# Designing a minibinder against CowN

CowN, from Cyanophyceae, is a small protein that helps sustain nitrogen fixation. The site considered here is a largely helical surface with an adjoining loop, approached by the second and third helices of a 94-residue minibinder.

Target sequence: MSQQNINRYISFEGTDCEEKSCRIIDYIKQYIENPPHPSRWSNYFRDKLESSLALGQDELFVVCSQMNNVRSLFREYKNTEALNLLEQVEEDCC

Starting binder sequence: SLAERVRAEGERLLRELEAAGEWTPETVELAMRKVLLKYGQELFADLSLEVKVMAAYYEAVERIEKLPPSELREAYKEFMRRLVELVEEWEAAQ

This is the structural model for those sequences.
Amino acid sequence: MSQQNINRYISFEGTDCEEKSCRIIDYIKQYIENPPHPSRWSNYFRDKLESSLALGQDELFVVCSQMNNVRSLFREYKNTEALNLLEQVEEDCC
Amino acid sequence: SLAERVRAEGERLLRELEAAGEWTPETVELAMRKVLLKYGQELFADLSLEVKVMAAYYEAVERIEKLPPSELREAYKEFMRRLVELVEEWEAAQ
């Protein structure tokens, strides 16, 4: 077994978490760039993603720390695919 | 309290590192990262705490990359003590 299997055991659910969190951030960015309608959440995340980048936070840090706000954004825009993905990340990665 | 939950998770992950027996900068960083991911909604809710936590995290990461394996256990414990102290100070100021 490779050394990476030991690291995955310690992190347990870490290998899919980076990919899934990147997909969640991509959804958020799409709503920032082209909001289907005006939203306080899309405005909030425009500023929040910029500040998070300045702090050196990667996608998973952002998703875990903003879980309820991300859920609110996806609920407002009724994106059930994104909501299902978000629940997976909350359960397995945060 | 948040401080108590952060401390407990730090101790749980210490036991996982000890059980795996693989003390490297990568496994230690992953353990520190997992604490931040698990409690990110609370740790990163207030910008002043968030800035201090991220600074402490990256300072610890930089330090462990320069340490021999024999010193990594204590470096992990030092990071966890600092993290708990930051949370306790923040809780006291609320």

All structures and outcomes here come from computation, and no affinity has been measured. Each variant is made from, and compared with, the best design so far, called the template.

Initially, binder L36, L37, F44 and M54 gather around target F61. Binder R33 and E50 form salt bridges with target D58 and K48, respectively, and binder Q41 reaches target N68.

## Helix 2 and the approach to target N68

The K38I variant's affinity for the target is estimated to be close to that of the template. Neither lysine nor isoleucine makes steady contact with CowN, which probably explains the indifference. The starting design remains the template.

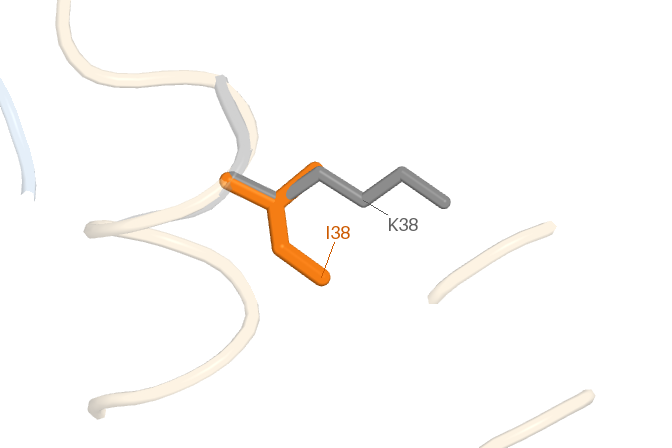
K38I, with no target residue near enough to draw; close-ups show old side chains in gray, new ones in orange and target residues in blue. Throughout, dashed lines are the polar contacts of just the one model drawn; the text counts only contacts that most of the models share.

Modeled next are Q41N and Y57S, which together appear to impair binding. Binder Q41 hydrogen-bonds to the backbone of target N68. The shorter asparagine still packs against N68 but loses that bond, while the pose shifts and a main-chain bond to target S65 forms. Position 57 has no steady contact in either form, so lost reach at 41 is a plausible, unisolated cause.

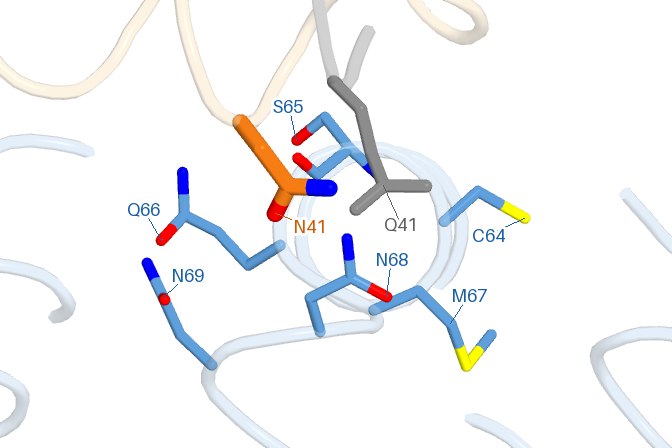
Q41N beside target S65, Q66, N68 and N69.

The combined F44I and Y57K change is predicted to hurt binding severely. Binder F44 rests against target F61 and S65, whereas Y57 has no stable partner. The variant yields no reliable complex. A smaller, branched isoleucine may fill the ring's space poorly, but the lysine could also contribute.

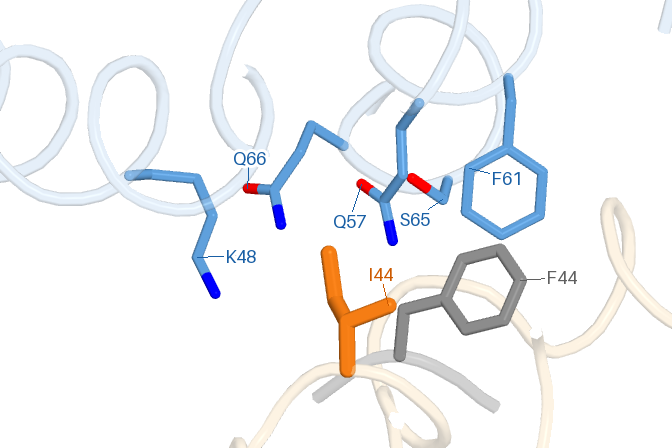
F44I among target K48, F61 and S65.

The binder bearing Q41D is expected to stick to the target less well than the template. Aspartate hydrogen-bonds to target N68, and its main chain bonds to that of S65, but glutamine's packing and its bond to the N68 backbone are gone. As with asparagine, the side chain seems too short.

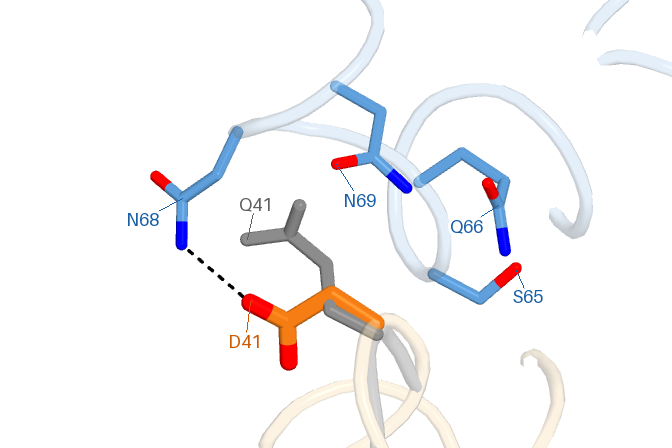
Q41D near target S65, Q66, N68 and N69.

## The surfaces around target F61 and L55

With L37M and Y58L, affinity is estimated to be higher than that of the template. Methionine keeps leucine's contacts with target F61 and C64. Binder position 58 gives up a hydrogen bond to the target G56 backbone and only grazes L55, while the pose shifts and binder V51 settles against target L55. Better nonpolar packing may be responsible, although neither change can be credited alone. This variant becomes the template.

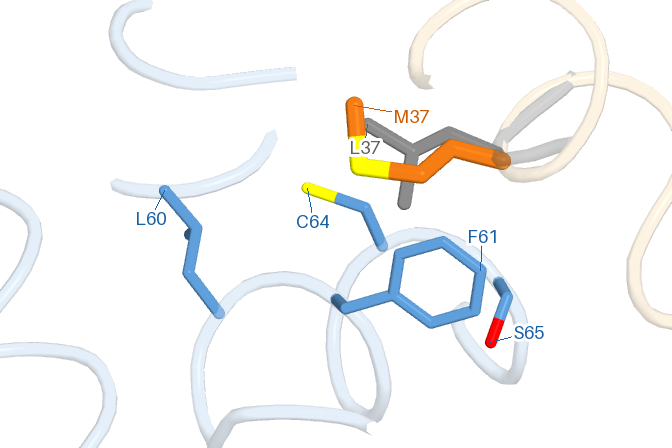
L37M with target L60, F61, C64 and S65.

In the model, G40A appears to impair binding greatly. Binder G40 lies just within reach of target S65 and Q66. The added methyl group presses on S65 and the pose moves. Binder M37 gains contact with S65, but Q41 loses its packing on target Q66 and its bonds to the S65 and N68 backbones. Glycine probably permits an approach that even alanine obstructs.

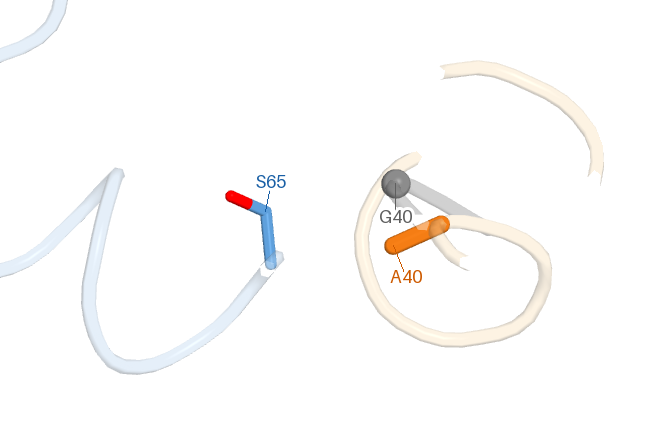
G40A facing target S65.

The paired L47G and E50G change hurts predicted binding badly. Binder L47 only brushes target L55, but E50 packs on it, pairs with K48 and hydrogen-bonds to Q57. The glycines leave just a faint touch on L55, and in the shifted pose binder Q41 and F44 lose packing on target N68 and S65, respectively. Both the missing glutamate and a floppier helix could matter.

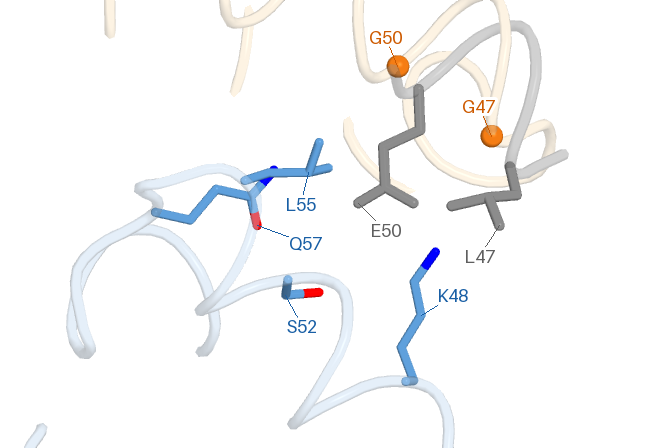
E50G and L47G opposite target K48, S52, L55 and Q57.

The binder bearing M37W is predicted to hold the target better than the template does. Methionine touches target F61 and C64; tryptophan keeps these and extends to L60, S65 and C94. Binder Y57 also comes to rest on target F61. The broad indole seems to cover a mostly nonpolar patch that smaller side chains leave partly open. M37W is carried forward into the template.

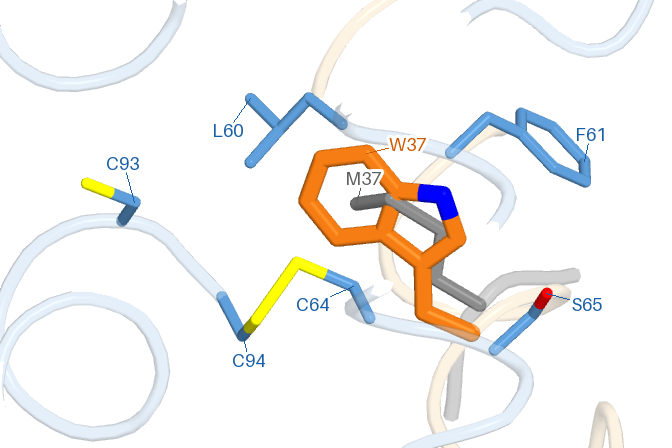
M37W against target L60, F61, C64, S65 and C94.

The K34Y and L36K variant's estimated affinity is far below the template's. Binder K34 scarcely reaches target C94, while L36 packs on F61. No dependable pose emerges for the variant. Placing a charge in that nonpolar contact is a likely cost, though the tyrosine's part is unresolved.

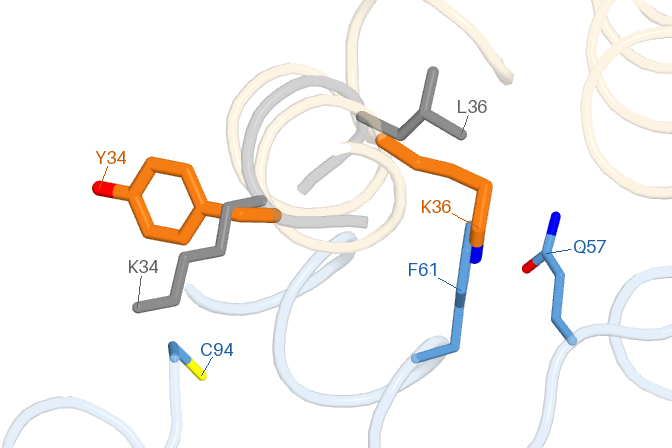
K34Y and L36K, overlaid on the earlier pose, with target Q57, F61 and C94.

## Helix 3 and the target loop

When L47R is modeled, it appears to leave binding essentially unaffected. Arginine packs on target L55, which leucine only skims, presumably using its aliphatic stem. The closer contact brings no clear predicted gain, and the template keeps L47.

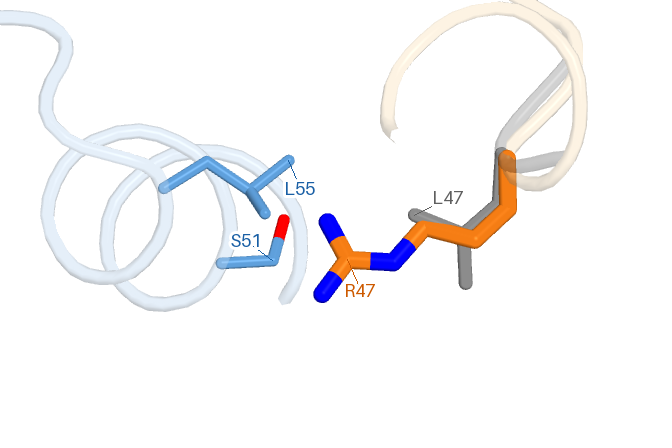
L47R beside target S51 and L55.

The joint E50R and M54I change is computed to hurt binding sharply. Binder E50 pairs with target K48, and M54 lies across target L55, Q57 and F61. The variant cannot be placed with confidence. Arginine would bring like charges together, and isoleucine is branched where methionine is slender, so either or both may be responsible.

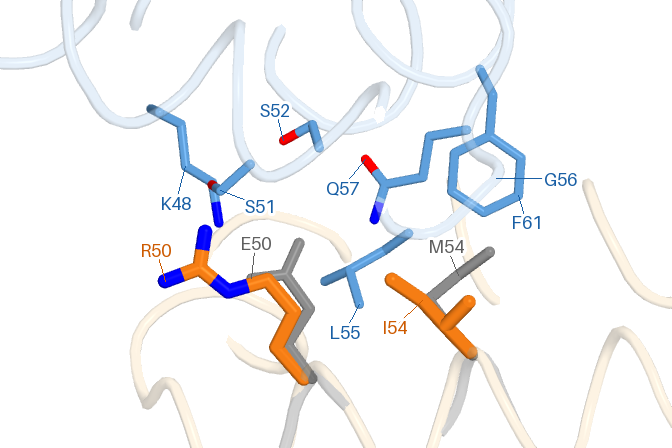
E50R and M54I, overlaid on the earlier pose, with target K48, L55, Q57 and F61.

The binder bearing L58K is expected to stick about as well as the template. Lysine replaces a marginal touch on target L55 with a hydrogen bond to its backbone. Meanwhile, binder V51 leaves target L55 and binder Y57 leaves target F61. Gain and losses may cancel, and L58 stays.

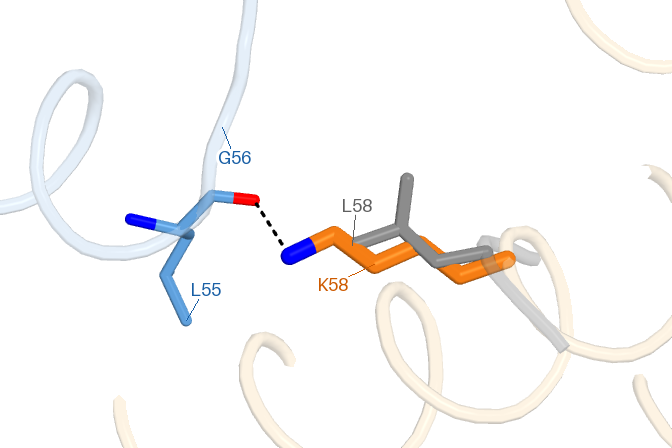
L58K near target L55 and G56.

## The face spanning target F61 to N69

For L36V with G40Y, estimated affinity is much lower than that of the template. Valine still touches target F61. Tyrosine, unlike glycine, packs on target S65 and Q66 and hydrogen-bonds to K48 and Q66. Yet binder Q41 loses the same contacts as with G40A, suggesting again that a side chain at 40 displaces its neighbor. The valine may add to the loss.

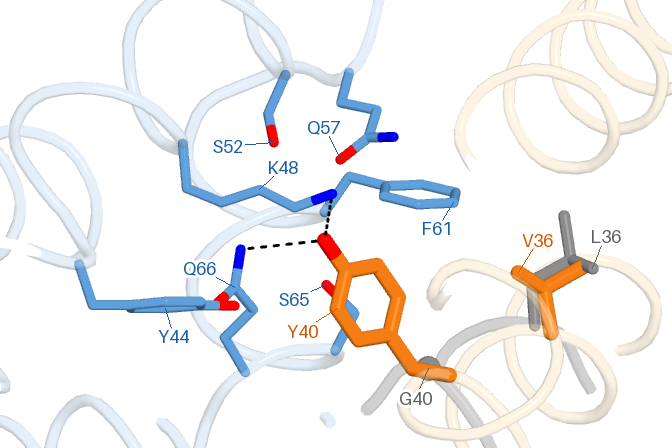
G40Y and L36V with target K48, F61, S65 and Q66.

Modeled alone, L36R appears to impair binding severely. Leucine's packing on target F61 gives way to a complex with no trustworthy arrangement. Together with the variant containing L36K, this suggests that a long, positively charged side chain does not suit the position.

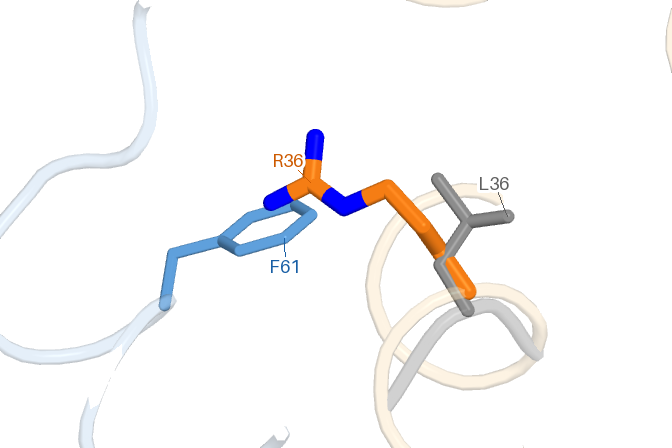
L36R, overlaid on the earlier pose, with target F61.

The Q41H change is predicted to be roughly neutral for binding. In the current template, binder Q41 bonds to the backbones of target S65, M67, N68 and N69. Of these bonds, histidine keeps only the one to N68, along with packing on Q66 and N68. Both shorter replacements lacked that bond, so it may be the important one. The template retains glutamine.

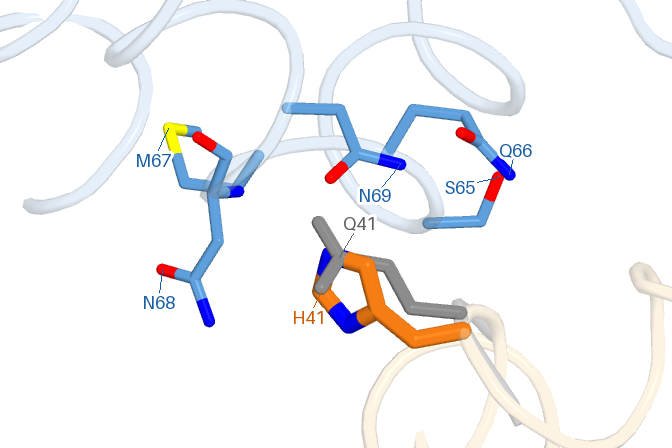
Q41H alongside target S65, Q66, M67, N68 and N69.

The binder bearing R33D and F44I is expected to stick far worse than the template. Binder R33 pairs with target D58 and packs on F61, while binder F44 contacts F61 and S65 and makes a backbone hydrogen bond with target K48. No convincing pose remains. Aspartate would probably repel target D58, but F44I also appears in an earlier large loss, so the causes cannot be separated.

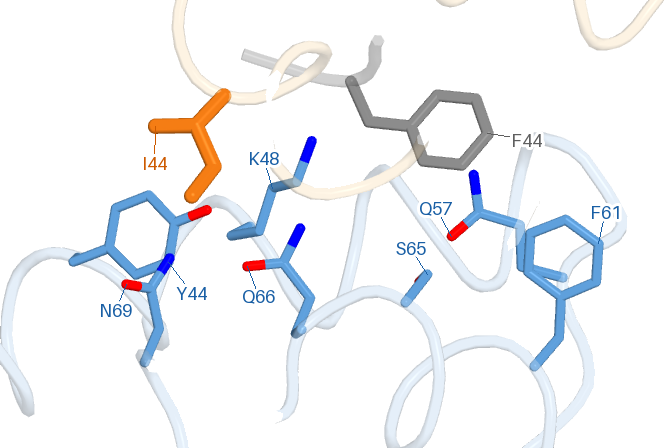
F44I, overlaid on the earlier pose, with target K48, F61 and S65.

The M54L variant's affinity is estimated to be lower than the template's. Both side chains pack on target L55, Q57 and F61, so the contacts do not explain the difference. Unbranched, flexible methionine may simply fit more closely, and it is retained.

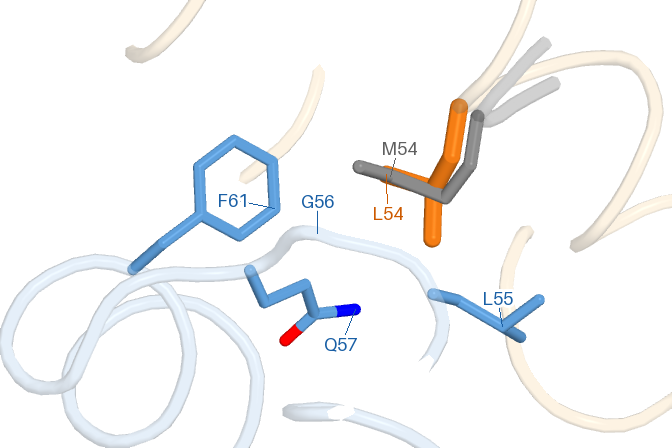
M54L with target L55, G56, Q57 and F61.

## What the CowN surface asks of a binder

The best design carries L37W, reached by way of methionine, and Y58L. It has a confidently modeled interface and is predicted to bind far better than the starting design.

Final binder sequence: SLAERVRAEGERLLRELEAAGEWTPETVELAMRKVLWKYGQELFADLSLEVKVMAAYLEAVERIEKLPPSELREAYKEFMRRLVELVEEWEAAQ

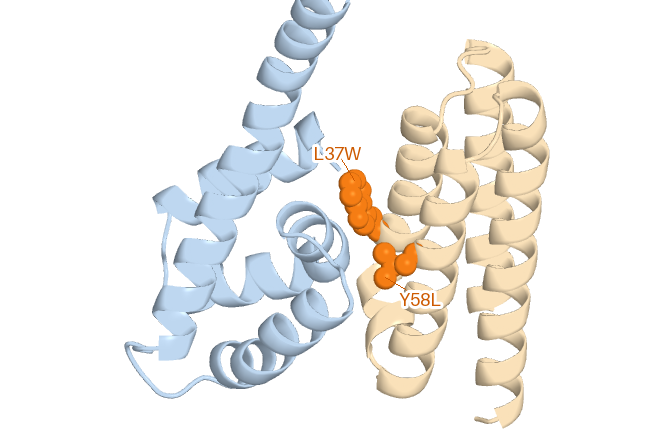
The final complex, with the target in pale blue, the binder in pale orange and side chains that differ from the start as orange spheres.

The predictions favor a nonpolar cluster around target F61, with tryptophan at binder position 37, leucine at 36 and methionine at 54. They also favor glycine at 40, next to a polar residue at 41 that reaches the target N68 backbone, either glutamine or histidine. Binder F44 and the charge pairs of binder R33 with target D58 and binder E50 with target K48 seem worth keeping, although each was altered only alongside another change. Binder positions 38, 47 and 58 tolerate the single replacements tried.

The models argue against positive charge at 36, a side chain at 40, shorter polar residues at 41 and leucine at 54. Added contacts are no guarantee of better predicted binding, especially when they come at the expense of those made by binder Q41.